Client: The target is the copper-sensing transcriptional repressor CsoR: MNDEKKKAVQLLKTARGQIEGIIKMIEDERYCIDISNQLMAVTALIKKSNKHILEQHLHGCVKAAFENEADKEKKLEELNKVIAKLMGN

The starting nanobody, numbered sequentially along its chain, is: QVQLVESGGGLVQAGGSLRLSCAASGRLFSILFMGWFRQAPGKEREFVAVVYPQIGSIDYAHSVKGRFTISRDNAKNTVYLQMNSLKPEDTAVYYCAVNDKDRSGKLTVYWGQGTQVTVSS

Co-folded model of the target and the binder:
Amino acid sequence: MNDEKKKAVQLLKTARGQIEGIIKMIEDERYCIDISNQLMAVTALIKKSNKHILEQHLHGCVKAAFENEADKEKKLEELNKVIAKLMGN
Amino acid sequence: QVQLVESGGGLVQAGGSLRLSCAASGRLFSILFMGWFRQAPGKEREFVAVVYPQIGSIDYAHSVKGRFTISRDNAKNTVYLQMNSLKPEDTAVYYCAVNDKDRSGKLTVYWGQGTQVTVSS
Repeated sequence: MNDEKKKAVQLLKTARGQIEGIIKMIEDERYCIDISNQLMAVTALIKKSNKHILEQHLHGCVKAAFENEADKEKKLEELNKVIAKLMGN
Repeated sequence: QVQLVESGGGLVQAGGSLRLSCAASGRLFSILFMGWFRQAPGKEREFVAVVYPQIGSIDYAHSVKGRFTISRDNAKNTVYLQMNSLKPEDTAVYYCAVNDKDRSGKLTVYWGQGTQVTVSS
């Protein structure tokens, strides 16, 4: 597993722990704004994890497109798809 | 027709700096990436640096991280490569590349003709 994928996994593990804490906050009937703020923090971790996955793939597409001529057009189309996902869906 | 013109290459002592420029002329529609590649004699062309203008992401080859900086000028369709702490291993012909997506969705990669960078010890 490469370094970018390891970073994504670590962010997801952190998010998992925070989700467990948020569930307990809801069960304890904590203030809704506090719960919402924690949900937004988890969302940021998930988005950052997704960015690591997509940027790792993006870098690979550029390198592969110009190291193997047979794959060039396929890798350029994949690069286009990844950029679209990073701009938002 | 789109043409890419590199400039800024030359001979420099190890530890020195050079700034490469790549200016695109002609009509570009939607730039997916602008980047730099290099090829040393007897070696395969290798990736150096890239910027993805639409998402603001930048990437570098491991061998140049911390020494090279890619940047661009939106108004002029120009991409730059600031090369600091140059090593003899950086000696190569440096090529600019631009990936454009036209209005029909066709993807085209344009290449410059290259600029020689020579780093002497």

Consultant: All structures and binding effects here are computed predictions, not laboratory measurements.

Client: The first variant is V109W in the binder's CDR3, where valine rests against target Phe66 and Leu76. How does it fare?

Consultant: Predicted affinity falls sharply, and no reliable binding arrangement emerges. Tryptophan is probably too bulky for the space beside those residues.

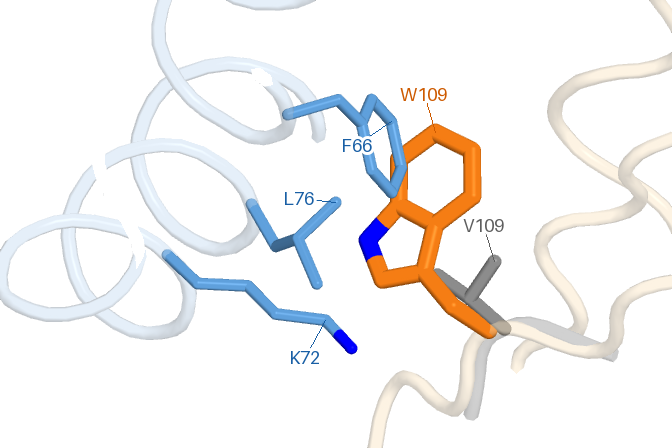
V109W overlaid on the earlier pose near Phe66, Lys72 and Leu76, with the old side chain gray, the new one orange and target residues blue. These views use one predicted model apiece and draw its polar contacts as dashes; the text follows the consensus of the predictions, so the two can differ.

Client: What about D59H in CDR2? The binder's Asp59 lies against the target's His59 and hydrogen-bonds to it.

Consultant: It ranks about level, so the starting design stays. The new histidine touches target His59 without the hydrogen bond, suggesting that this bond is dispensable.

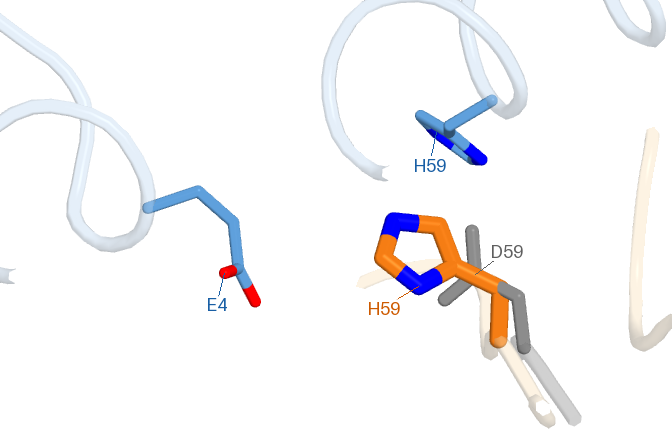
D59H with target Glu4 and His59.

Client: Also in CDR2, Ile55 contacts target Leu86. What does I55M do?

Consultant: It is expected to hurt, and the binder's placement becomes uncertain. Flexible methionine may fit this hydrophobic spot less well than branched isoleucine.

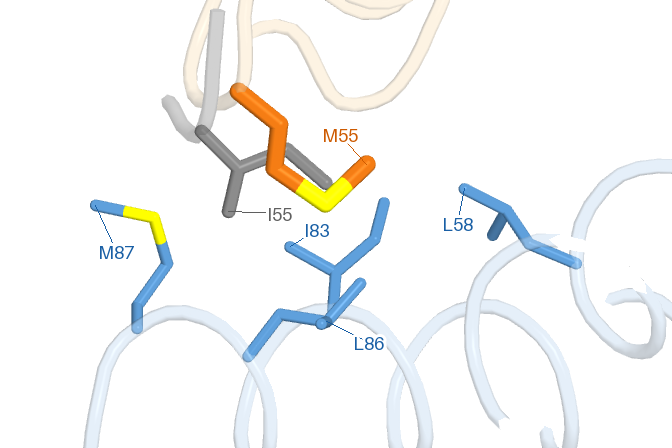
I55M with target Leu58, Ile83, Leu86 and Met87.

Client: And V109L, replacing the valine against target Phe66 and Leu76?

Consultant: Predicted affinity is essentially unchanged, and valine stays. Leucine keeps Phe66 but loses Leu76, so a slightly larger aliphatic side chain seems tolerated without adding anything.

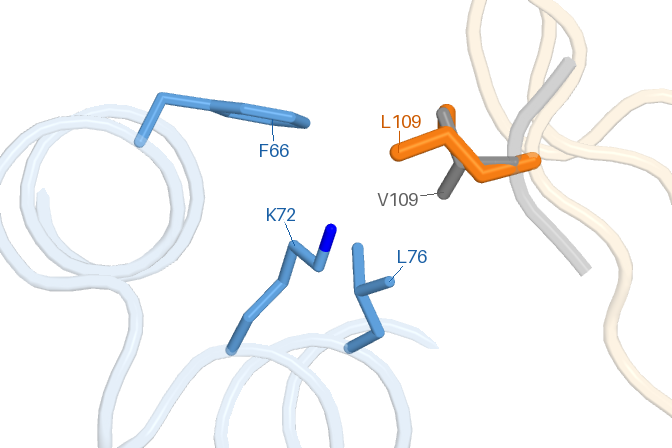
V109L with target Phe66, Lys72 and Leu76.

Client: In CDR2, Ser57 hydrogen-bonds to target Glu55. What happens with S57Y?

Consultant: Predicted affinity rises, making this the current lead. Tyrosine trades the hydrogen bond for packing against Glu55 and Leu58, and covering more of that helix plausibly helps. The framework gains contacts too: Phe37 meets target Val62, Arg45 hydrogen-bonds to the backbone of target Phe66, and the Phe47 backbone bonds to target Glu67.

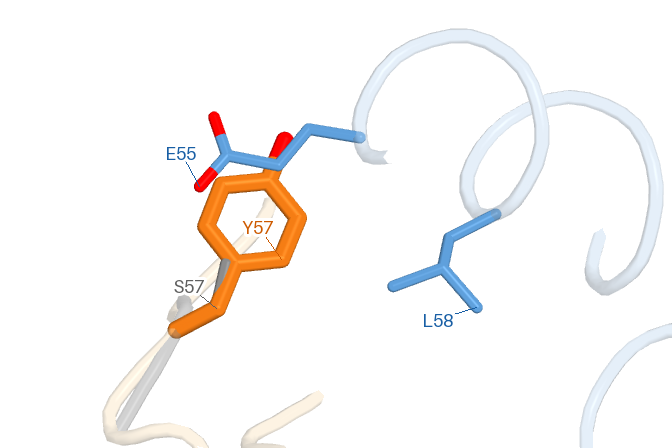
S57Y with target Glu55 and Leu58.

Client: That Tyr57 now covers target Glu55 and Leu58. How does Y57R compare?

Consultant: It ranks lower. Arginine forms salt bridges with target Glu4 and Glu55 but gives up Leu58. Binder Phe47 also loses target Lys63, and binder Tyr52 loses Leu79 and Ile83. Charge pairing apparently cannot make up for the lost packing.

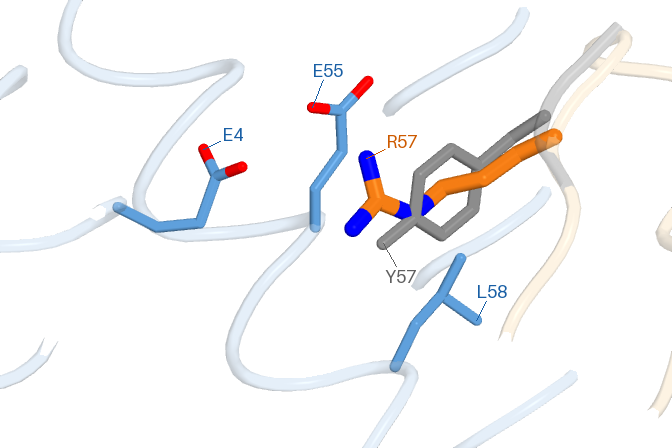
Y57R with target Glu4, Glu55 and Leu58.

Client: In CDR1, Phe33 sits against target Phe66 and Leu79. What comes of F33L?

Consultant: A predicted gain, so the current lead now carries S57Y and F33L. Leucine retains Phe66, although it and neighboring Leu32 no longer reach Leu79. Meanwhile, binder Ala97 meets Phe66 and Val109 reaches target Lys72. The smaller side chain may let CDR3 settle closer.

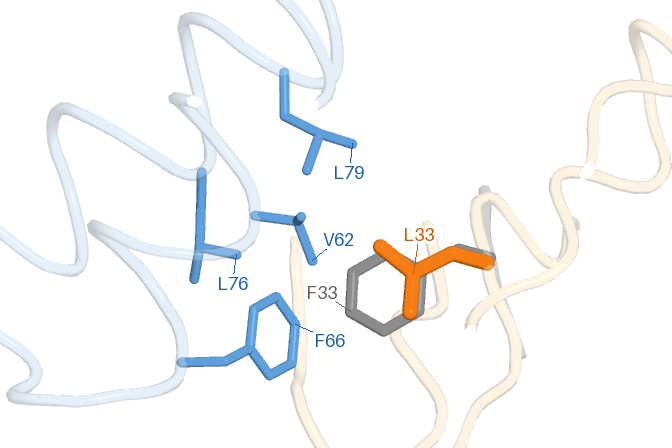
F33L with target Val62, Phe66, Leu76 and Leu79.

Client: What about A97M, at the CDR3 alanine touching target Phe66?

Consultant: The calculation strongly disfavors it. The binder shifts, and methionine finds no lasting target contact. Binder Leu32 loses Ile83, Phe37 loses Val62, and Lys101 loses its hydrogen bond to Asn80. There is probably little room beyond alanine's methyl group.

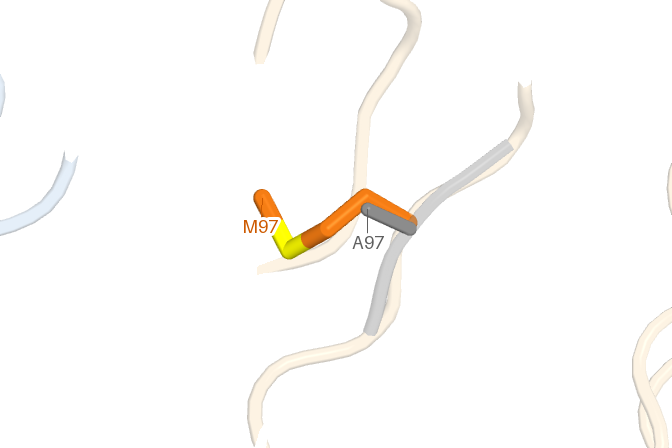
A97M, with the old binder overlaid on the new pose and no target residue near enough to draw.

Client: In the current lead, Ile55 touches target Leu86 and Met87. What does I55V give?

Consultant: A large predicted loss, with no dependable model of the complex. Valine keeps the branching but is a carbon shorter, so reach may matter alongside shape.

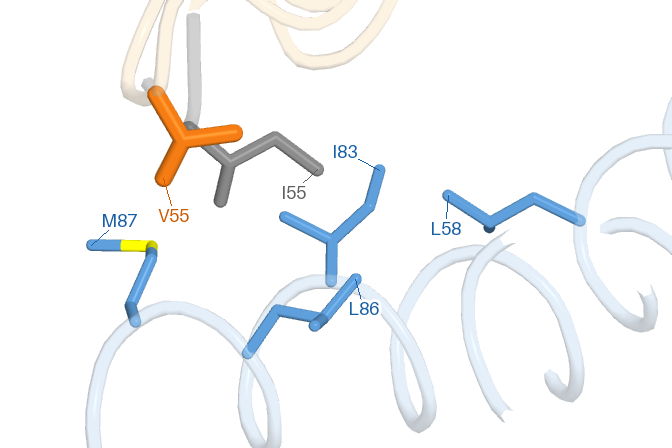
I55V overlaid on the earlier pose near target Leu58, Ile83, Leu86 and Met87.

Client: Next door, Gln54 leans on target Met87. How does Q54L do?

Consultant: It ranks far lower, and the prediction settles on no clear pose. Leucine would seem a natural partner for methionine, so the contacts leave this unexplained.

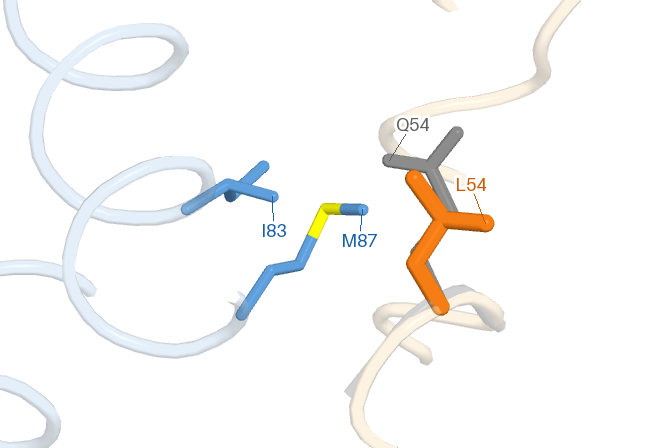
Q54L overlaid on the earlier pose near target Ile83 and Met87.

Client: And D59Y, at the aspartate that touches and hydrogen-bonds to target His59?

Consultant: Predicted affinity drops steeply, leaving the binding mode unresolved. Since histidine is tolerated in the starting design without that bond, tyrosine's size is the likelier problem.

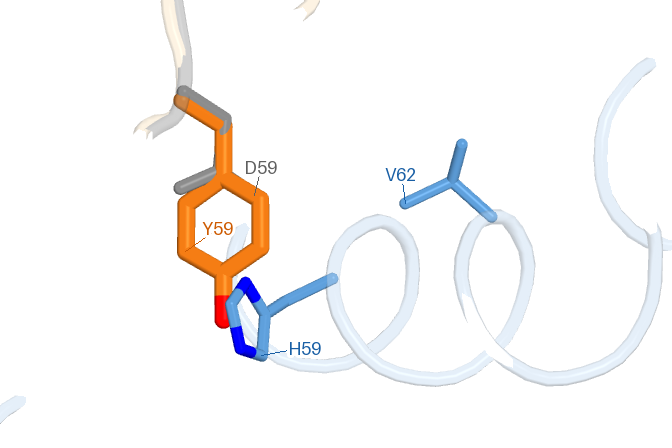
D59Y overlaid on the earlier pose near target His59 and Val62.

Client: In CDR2, Tyr52 contacts target Leu58 and Ile83. What follows from Y52V?

Consultant: It is expected to hurt badly, and the binder cannot be placed with confidence. Valine is presumably too short to span those hydrophobic residues as the ring does.

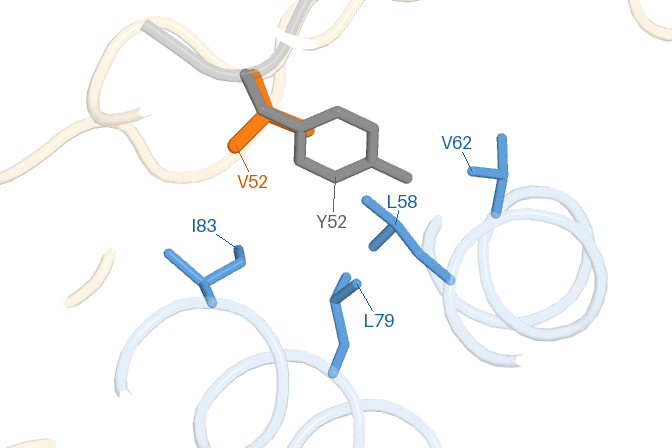
Y52V with target Leu58, Val62, Leu79 and Ile83.

Client: Val109 now touches target Phe66, Lys72 and Leu76. How about V109F?

Consultant: The predicted loss is large. Phenylalanine keeps Phe66 and Leu76 but loses Lys72. Binder Leu33 and Arg45 lose their hold on Phe66, and Phe47 stops packing against target Glu67. As with tryptophan, an aromatic ring probably crowds the site.

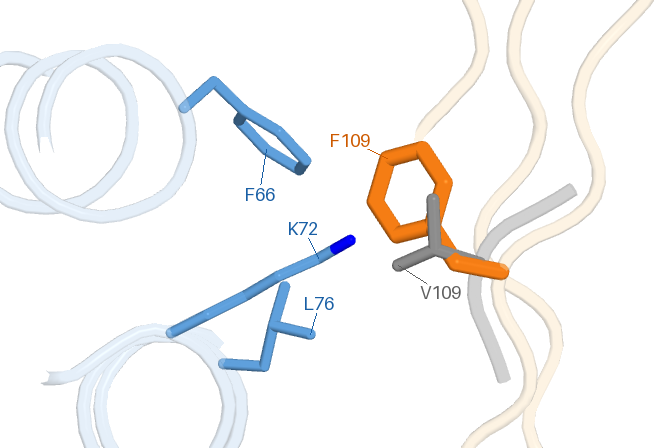
V109F with target Phe66, Lys72 and Leu76.

Client: In CDR3, Leu107 lies against target Leu76, Glu77 and Asn80. What does L107I do?

Consultant: This replacement ranks far below the current lead and yields no trustworthy pose. The size is unchanged, so branching nearer the backbone may disturb the loop or its fit.

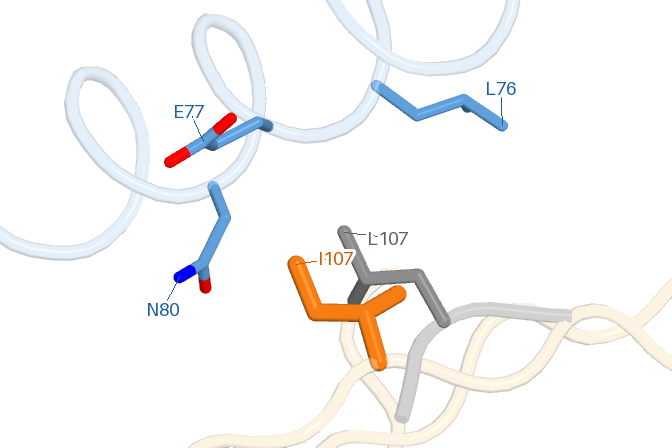
L107I with target Leu76, Glu77 and Asn80.

Client: And I55Y, at the isoleucine against target Leu86 and Met87?

Consultant: Predicted affinity falls a long way, with no convincing arrangement of the pair. Flexible, smaller and aromatic replacements all rank lower here, suggesting a close match to isoleucine's shape.

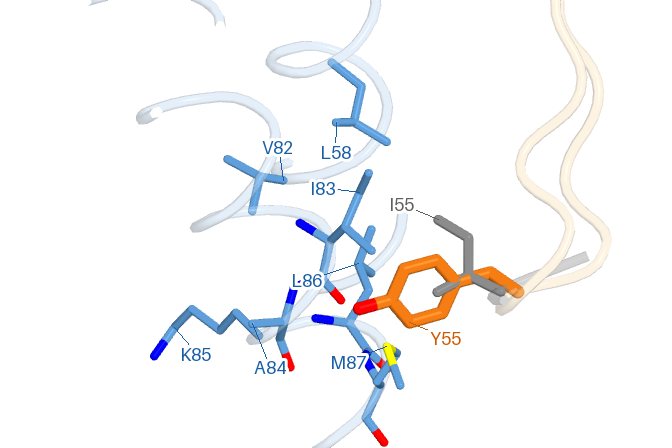
I55Y overlaid on the earlier pose near target Leu58 and the stretch from Val82 to Met87.

Client: In CDR3, Asn99 only grazes target Phe66 and Leu76. What about N99L?

Consultant: The calculation favors it, and it joins the current lead. Leucine packs against Leu76, probably giving this hydrophobic patch a better partner than a polar amide of similar size.

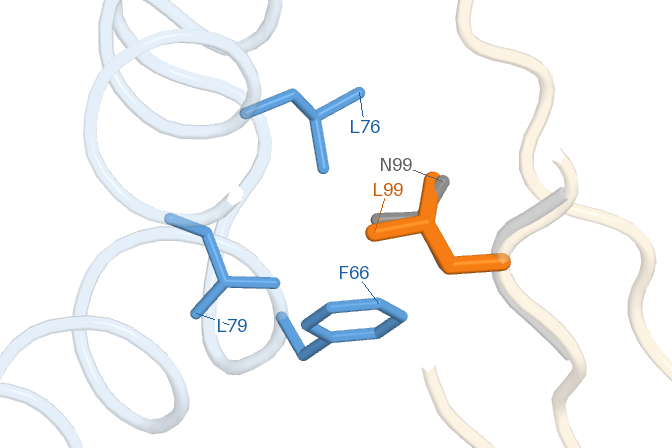
N99L with target Phe66, Leu76 and Leu79.

Client: Which design is best overall?

Consultant: The one combining F33L, S57Y and N99L, which ranks far above the start and has a confidently predicted interface: QVQLVESGGGLVQAGGSLRLSCAASGRLFSILLMGWFRQAPGKEREFVAVVYPQIGYIDYAHSVKGRFTISRDNAKNTVYLQMNSLKPEDTAVYYCAVLDKDRSGKLTVYWGQGTQVTVSS

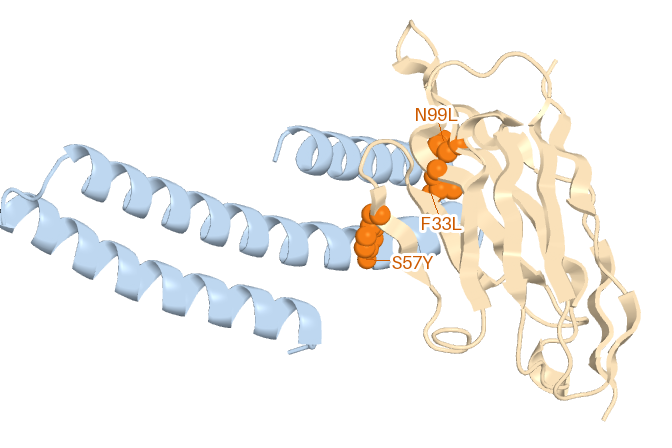
The final complex, with the target pale blue, the binder pale orange and the changed side chains as orange spheres.

Client: So what does this target want from a binder?

Consultant: The predictions favor closely fitted, mostly hydrophobic packing against its helices. Target Phe66 is central, surrounded by binder Leu33, Phe37, Ala97, Val109 and Trp111. Here they prefer leucine to phenylalanine at 33, a small residue at 97, and valine or perhaps leucine at 109. Target Leu76 is best served by leucines at binder positions 99 and 107.

In CDR2, they favor tyrosines at 52 and 57 against target Leu58, with Gln54 and Ile55 toward target Met87 and Leu86. Binder position 59 accepts aspartate or histidine. Polar contacts accompany this packing, including binder Arg45 with target Glu69 and binder Lys101 with target Asn80, though these go untested.

The calculation disfavors aromatics at binder positions 55 and 109, tyrosine at 59, methionine at 97, shrinking Tyr52, and trading Tyr57's packing for salt bridges. Even mild replacements such as I55V, Q54L and L107I bring large predicted losses, so hydrophobicity appears useful only when the shape fits.